# A helical minibinder against a resolvase-type catalytic domain

The target was a resolvase/invertase-type recombinase catalytic domain-containing protein from Actinomadura, possibly one domain of the whole protein.

Target sequence: MSSIRPDGGTVRKTDHPDQNGTELHTDKTRGTVRFAFYGCTPQRAETGRITHVQRAQQRAVAQEVIKQCGGQIVAEFFDTYTRHWTADIPPDTHRPWGQRPHARALIDALTTDTFDAVVIGDLSAATFGSTSVWDVVELLRQHHKTLWAPGIEGALDPDDLAQLLLVKVVTGTSIPRLRSADQ

Starting binder sequence: QFLFFFLRNGKNQATLRAMAAIMKKLQAYIKKALKDSGGDPDDIFDLLMKDEDFRKKKNQLKSLYKRLMQ

Here is the predicted structure of the unmutated complex.
């Protein structure tokens, strides 16, 4: 008669990363700028492998951007977005950025002390949906955080006219109203 | 296959470097146009979009973004 050892197996699972596009990374280096990576890609019928490739490629671009300040990515937020109307439901490209699940998670995390800045790997008309790039910059500023993007030296600066024009060229985003001399 | 992934990672980095170089050239072009103009920012945008070299660089950047997103 075989005996079966009672299995006292308490299996402790570590916290699972958010497999739908939110991951947290922790680094012990103090004084280093901590970045949350945000990215997005069009929703496709064959989304899984393409999503992983697009996320990796955009993260690599973001990693190059933050090298200019010796920063590191400590959190990741990645969305898919729709580009076409379904009946009367507008696509994600026509809706506020914060309605995207992982953009919402990033925005909710702004009140925490987990990252100092946000970096994107792809700045396009679709990146923030109907929310202008400069409205995202202002939202982050309200939480003492900055936005970094490829091709721009340092954080996006809404007072830099050359950056306003470059962003307009790249994304089509209208130039926000310029501050007059009474600023 | 590791060789395939290695070659893909190297191609992505070359594309990223080319994109950064073009962005710097576009930014320099914009700064020069701003210095040379005493006009409205919207007028400067229209001037830039009429410039053939500026448009070629903008289109080149767009092509590189497409290649990166493949």
């Amino acid at each position: 008669m075989s005996s079966i050892r009672p299995d006292g197996g308490t299996v402790r699972k570590t916290d699972h990363p958010d497999q739908n596009g939110t991951e947290l990374h922790t680094d012990k280096t103090r004084g280093t700028v901590r970045f949350a990576f945000y990215g997005c890609t069009p929703q496709r019928a064959e989304t899984g492998r393409i999503t992983h490739v697009q996320r990796a490629q955009q993260r690599a671009v973001a990693q190059e951007v933050i090298k200019q300040c010796g920063g590191q990515i400590v959190a990741e937020f990645f969305d898919t977005y729709t580009r076409h109307w379904t009946a009367d439901i507008p696509p994600d490209t026509h809706r506020p950025w914060g309605q995207r699940p992982h953009a919402r998670a990033l925005i909710d995390a702004l009140t925490t002390d987990t990252f100092d800045a946000v970096v994107i790997g792809d700045l396009s008309a679709a990146t923030f949906g109907s929310t202008s790039v400069w409205d995202v910059v202002e939202l982050l500023r309200q939480h003492h955080k900055t936005l970094w993007a490829p091709g721009i030296e340092g954080a996006l600066d809404p007072d830099d006219l050359a950056q306003l024009l470059l962003v307009k060229v790249v994304t089509g985003t209208s130039i926000p109203r310029l501050r007059s001399a009474d600023q | 296959q590791f060789l395939f992934f290695f070659l893909r990672n190297g191609k992505n980095q070359a594309t990223l470097r080319a994109m950064a170089a073009i962005m710097k050239k576009l930014q320099a072009y914009i700064k020069k146009a701003l210095k040379d103009s005493g006009g409205d920012p919207d007028d400067i945008f229209d001037l830039l979009m009429k410039d053939e070299d500026f448009r070629k660089k903008k289109n080149q950047l767009k092509s590189l973004y497409k290649r990166l997103m493949q």

The site centred on a largely hydrophobic target helix running from Leu161 to Val170. The 70-residue binder initially met it with Met23, Ile30, Lys31 and Leu34 from its first helix, Pro41 and Phe45 from its second, and Phe54 and Lys58 from its third. Its first helix also reached the target's Gly151 and Val61. All structures and effects on binding described here were computed, so they are plausible estimates and not measurements.

## The Leu161–Val170 helix and its borders

The variant P41K+F54R gave a large predicted loss relative to the starting design, which remained the running best. Binder Pro41 had rested against the target's Leu161 and Leu178, and binder Phe54 against Val169. With long, positively charged side chains at both positions, the binder could not be placed reliably. Such greasy surfaces presumably offered little compensation for burying a charge.

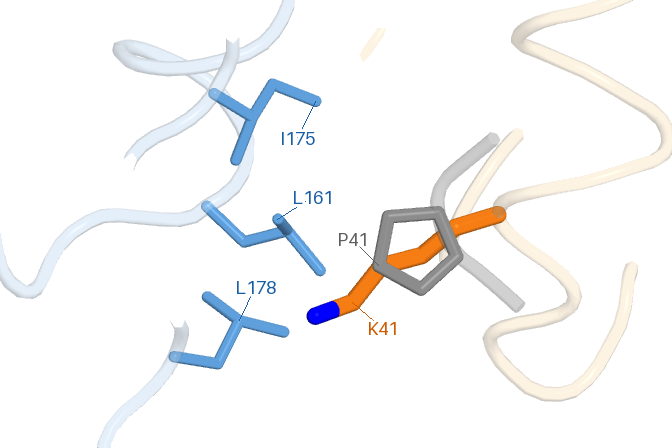
P41K, with the variant laid onto the earlier pose, near target Leu161, Ile175 and Leu178; close-ups show the old side chain gray, the new one orange and target residues blue. Each close-up shows one of several predicted models, with close polar atoms joined by dashes; the discussion ignores those that don't recur across predictions.

L26I+F45L left predicted binding essentially unchanged and was not kept. Binder Ile26 made fuller contact with the target's Leu166 than leucine had. The smaller Leu45 retained the target's Leu165 and Lys168 but gave up Val169, as did binder Phe54. These small shifts in packing may have cancelled.

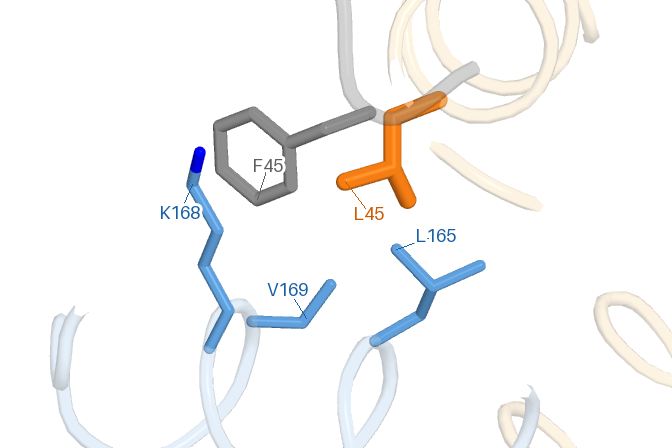
F45L with target Leu165, Lys168 and Val169.

M23Q also made no appreciable predicted difference and was set aside. Binder Met23 had lain against the target's Gly151 and Val170, whereas glutamine kept only Gly151. A polar side chain of similar length was tolerated, suggesting that the contact with Val170 contributed little.

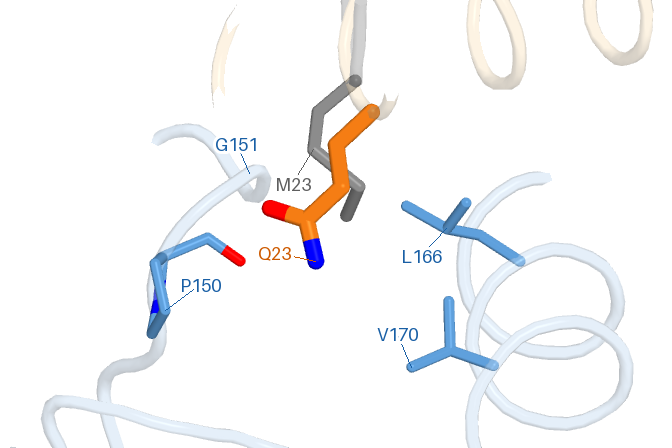
M23Q with target Pro150, Gly151, Leu166 and Val170.

## The third helix and the hydrophobic centre

Q27D+D42L+M69L was predicted to diminish binding and was discarded. Binder positions 27 and 42 had only grazed the target, and neither replacement made a firm contact. Leu69 settled against the target's Asp122, and the binder moved, bringing its Leu16 to target Glu64 and its Tyr65 to Leu123. Leucines beside acidic groups are a poor chemical match, although the cost could not be assigned to any one mutation.

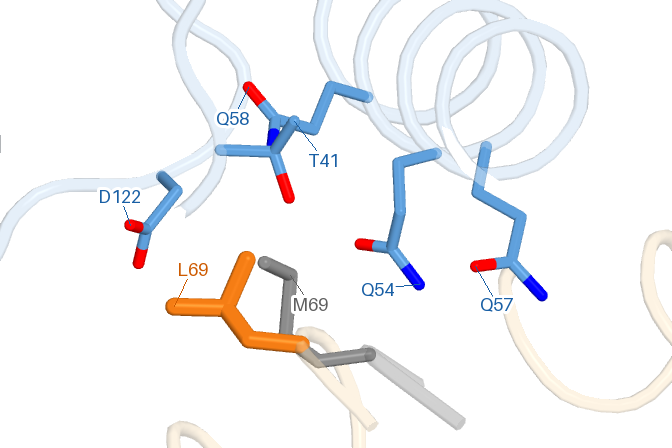
M69L with target Thr41, Gln54, Gln57, Gln58 and Asp122.

D40E+Y65Q produced a predicted gain and became the running best. Binder position 40, in a loop, made no lasting target contact as either acid. Tyr65 had merely brushed the target's Asp122, but Gln65 formed a hydrogen bond to the backbone of target Val170, and binder Ile44 now met Leu165. A flexible amide suits an exposed backbone group, making Gln65 the likelier contributor, though it was not tested alone.

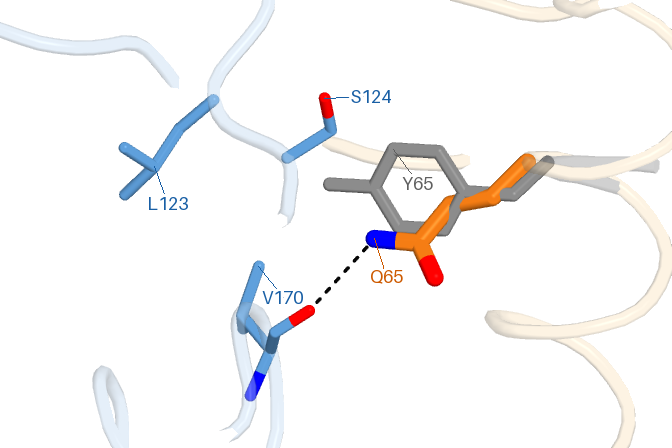
Y65Q, with the old binder laid onto the new pose, beside target Leu123, Ser124 and Val170.

With Q27M+I30L+F45E, predicted binding stayed about level, and the running best stood. Binder Met27 extended glutamine's contact with the target's Leu166 to Ala162 and Gln163. Leu30 held Leu165 and Leu166 but released Ala162, while Glu45 lost the phenylalanine's contacts with Lys168 and Val169. Either the aromatic ring was dispensable or the methionine made up for it.

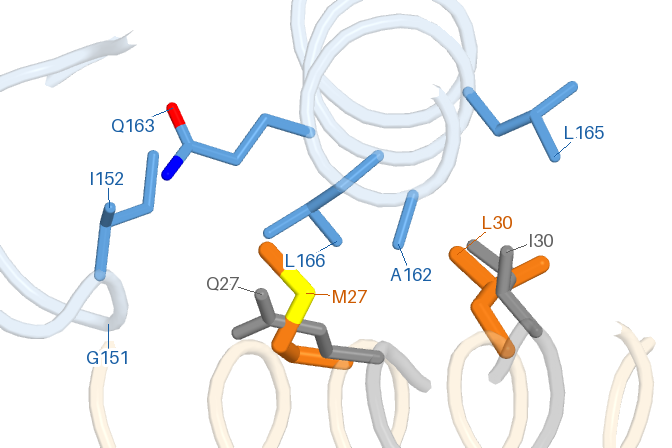
Q27M and I30L with target Gly151, Ile152, Ala162, Gln163, Leu165 and Leu166.

I30M+L34Q+L61Q brought a large predicted loss and was rejected. Binder Met30 kept the isoleucine's partners and added the target's Val169. However, Gln34 retained only Leu161, losing Ala162 and Leu165, and binder Gln61 hardly reached Val170, which leucine had covered. Binder Lys24 also left target Gly151. Replacing leucines with amides on a nonpolar surface was the most plausible cause.

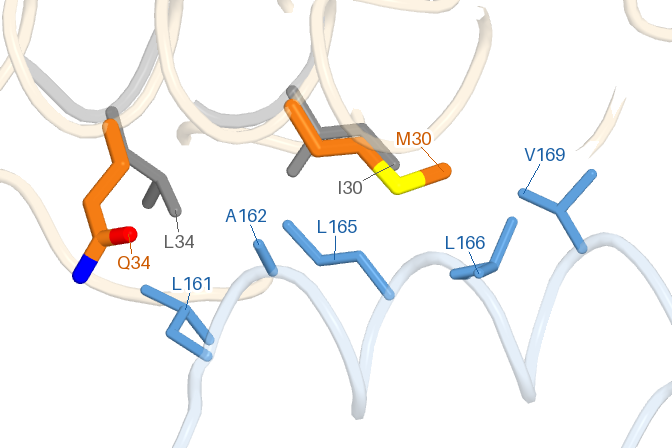
I30M and L34Q with target Leu161, Ala162, Leu165, Leu166 and Val169.

## The Pro150 loop and the binder's C-terminal end

For N9H+M23Y+P41E the prediction was a loss, and the variant was dropped. Binder His9 gave up the asparagine's contact with the target's Val53 and its backbone hydrogen bond with Gln57. Tyr23 lay against the target's Pro150 and Gly151, abandoning Ile152, Leu166 and Val170, and Glu41 left Leu161. The binder shifted, and its Gln13 and Leu16 lost contacts too. Each mutation removed something, so no single cause stood out.

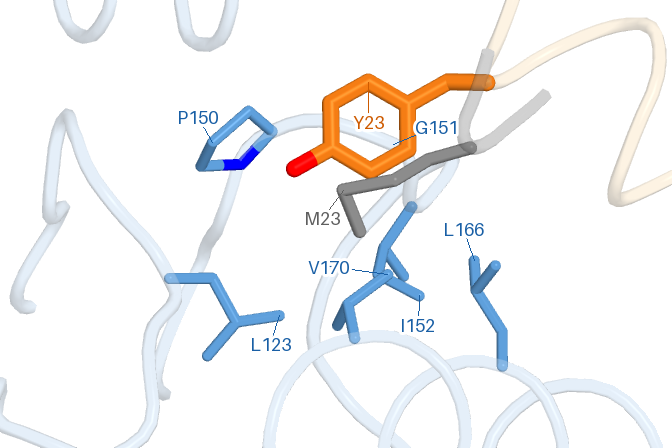
M23Y with target Leu123, Pro150, Gly151, Ile152, Leu166 and Val170.

The single mutation A20Q was predicted to diminish binding and was not carried forward. Binder Ala20 had sat against the target's Pro150, but glutamine found no stable partner. The binder repositioned, gaining contacts with target Val53, Asp122 and Leu123 while losing others with Gln57 and Gln58. A small nonpolar side chain apparently fitted the proline ring better than a long polar one.

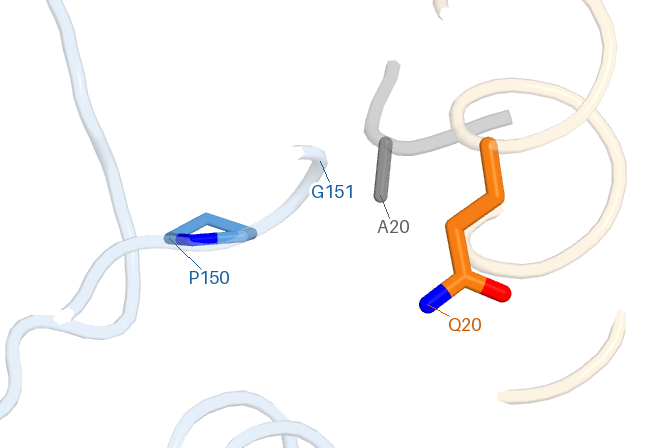
A20Q with target Pro150 and Gly151.

I30Q+L68I led to a large predicted loss, leaving the running best in place. No dependable binding arrangement emerged. Binder Ile30 had been seated among the target's Ala162, Leu165 and Leu166, whereas Leu68 had only skimmed Arg44 and Asp122. An amide in the hydrophobic centre was therefore the stronger suspect, although β-branched isoleucine could also have disturbed the end of the third helix.

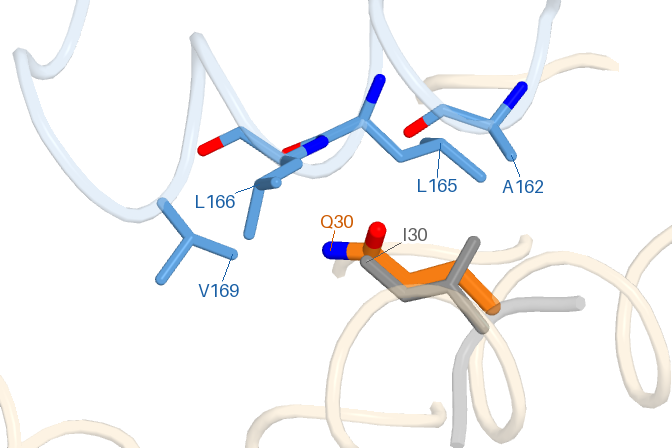
I30Q with target Ala162, Leu165, Leu166 and Val169.

M69A was predicted to boost binding, and this variant became the running best. Binder Met69 had leaned on the target's Pro42, Tyr81 and Arg83. Alanine shed that packing but preserved the backbone hydrogen bond with Arg83. The contacts alone did not explain the gain; perhaps a short, helix-favouring residue let the binder's end settle more easily.

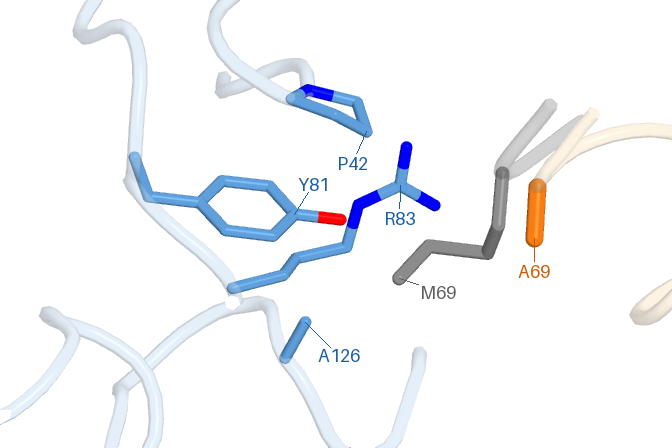
M69A with target Pro42, Tyr81, Arg83 and Ala126.

A20S+A69L caused a large predicted loss and was discarded. Binder Ser20 lost the target's Pro150, as glutamine had. Leu69 exchanged the backbone hydrogen bond with Arg83 for one with Gln54 and pressed against Gln58 and Asp122, both of which binder Leu16 relinquished. Binder Arg17 also left target Glu64. The result was consistent with a preference for alanine at both positions, without separating their effects.

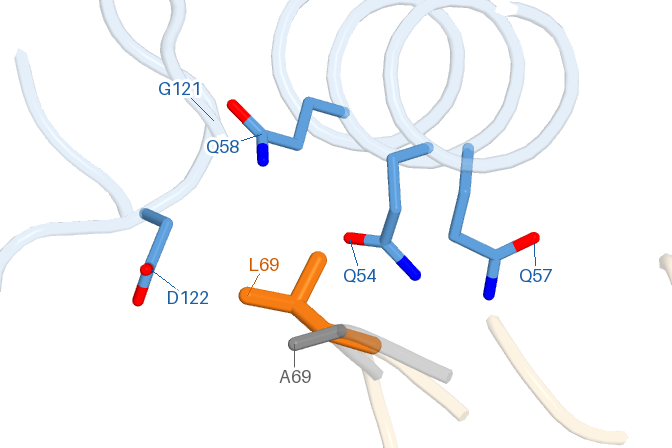
A69L, with the old binder laid onto the new pose, beside target Gln54, Gln57, Gln58, Gly121 and Asp122.

## The first helix along both target helices

L26M was neutral in predicted binding and was not retained. Binder Leu26 had been at the fringe of the target's Leu166 and Val169. Methionine reached Val169 properly, and binder Phe54 regained it too. As with isoleucine earlier, extra contact from this position brought no evident benefit.

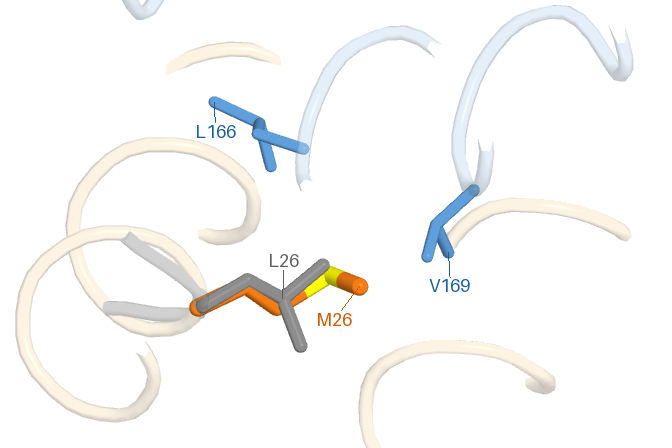
L26M with target Leu166 and Val169.

Q13Y+L34I+F45W gave a predicted gain and took over as the running best. Binder Gln13 had touched only the target's Gln57. Tyrosine added Ala60 and Val61 and hydrogen-bonded to Glu64, a good match for a nonpolar ring with a polar tip. Ile34 and Trp45 stayed on the hydrophobic helix, though each lost Leu165, and binder Ile44 gained Leu161. Tyr13 showed the clearest change, but its share was not isolated.

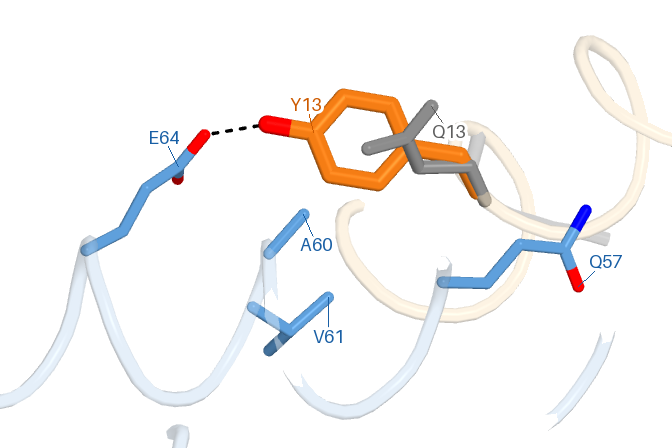
Q13Y with target Gln57, Ala60, Val61 and Glu64.

N9W+Q27K was predicted to boost binding and became the running best. Binder Trp9 left the target's Val53 and spread across Ala56, Gln57 and Ala60, keeping the backbone hydrogen bond with Gln57. Lys27 retained Leu166, lay along Gly151 and hydrogen-bonded to its backbone, a role suited to a long aliphatic stem ending in an amine.

The binder also moved, so that its Phe4 met target Arg49 and its Phe5 met His52 and Ala56. Its Tyr13 surrendered Ala60, Val61 and Glu64. The gain may thus have reflected a reseating of the first helix as much as either new side chain.

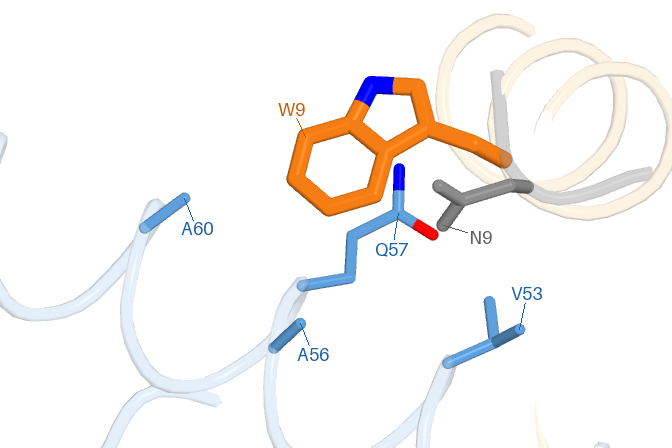
N9W with target Val53, Ala56, Gln57 and Ala60.

F5E+K31E resulted in a predicted loss and was not kept. Binder Phe5 had covered the target's His52, Val53 and Ala56, none of which glutamate held, while Glu31 came only faintly within reach of Ala162. Binder Phe4 and Arg8 lost target Arg49 and Ile50, and Lys27 lost its hydrogen bond, although Tyr13 recovered its former partners. The ring at position 5 probably helped to anchor the binder's N-terminal end.

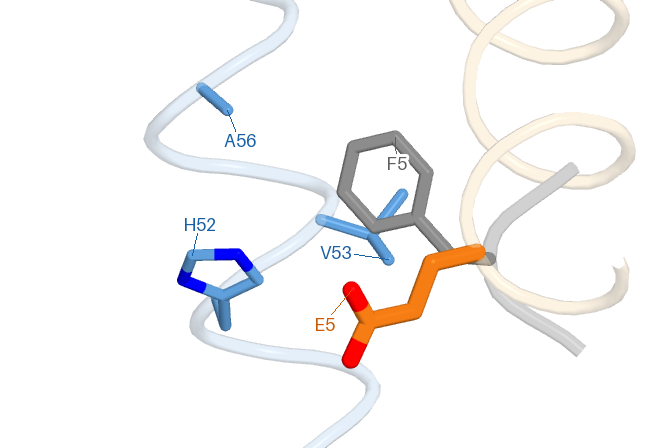
F5E with target His52, Val53 and Ala56.

N12S+I30Y was predicted to diminish binding sharply and was rejected. Binder Ser12 kept the hydrogen bond to the target's Gln57 but not the asparagine's packing. Tyr30 retained Ala162, Leu165 and Leu166 and added a hydrogen bond to the Leu165 backbone. Yet the binder shifted, pulling its Phe4 and Phe5 from target Arg49, His52 and Ala56 as Tyr13 again took up its earlier contacts. The bulky ring may have pushed the first helix out of place, though the serine could have contributed.

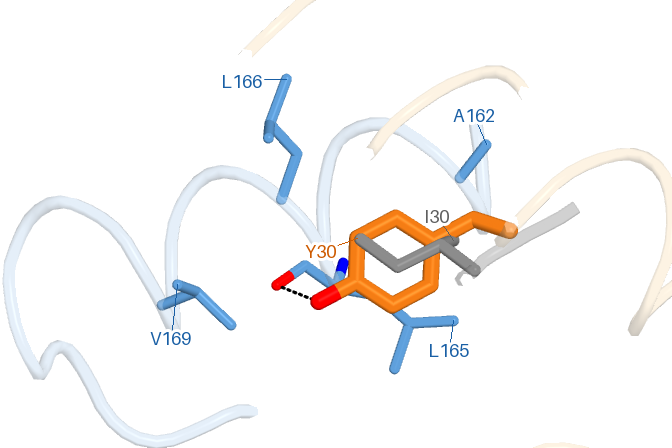
I30Y with target Ala162, Leu165, Leu166 and Val169.

## What the target wants from a binder

The best design overall carried N9W+Q13Y+Q27K+L34I+D40E+F45W+Y65Q+M69A. It showed a large predicted gain over the start, and its interface was modelled with confidence.

Final binder sequence: QFLFFFLRWGKNYATLRAMAAIMKKLKAYIKKAIKDSGGEPDDIWDLLMKDEDFRKKKNQLKSLQKRLAQ

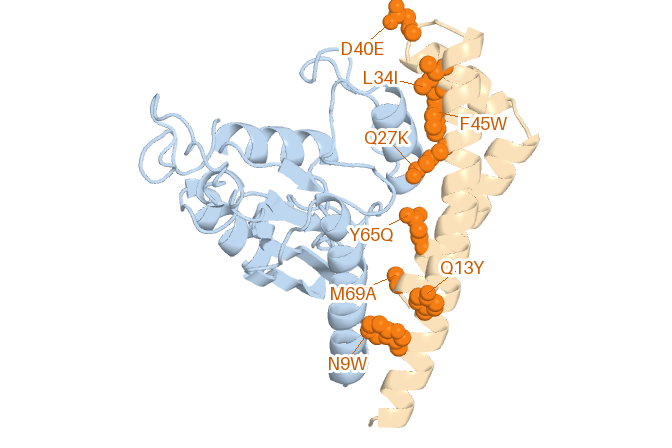
The final complex, with the target pale blue, the binder pale orange and side chains that differ from the start as orange spheres.

The predictions favoured a nonpolar cover for the target's Leu161–Val170 helix, centred on binder Ile30 and Ile34 and bordered by Pro41, Ile44, Phe54 and Leu61. Position 30 appeared to want isoleucine or leucine, since methionine, glutamine and tyrosine each occurred in variants with large predicted losses, though never alone. Binder positions 23, 26 and 45 were more forgiving.

On the target's Arg49–Val61 helix, the predictions favoured aromatic side chains at binder positions 4, 5 and 9, with Asn12 hydrogen-bonding to target Gln57. Polar residues were best placed where they had a partner: binder Lys27 at the backbone of Gly151, Gln65 at the backbones of Leu123 and Val170, and Asp42 in a salt bridge with Arg177. Alanine was preferred at binder positions 20 and 69.

The changes the predictions suggested avoiding were charges at binder positions 5, 41 and 54, amides at 30, 34 and 61, polar residues at 20, and bulk at 69. Most of these were inferred from combined mutations, and only A20Q and M69A were tested singly.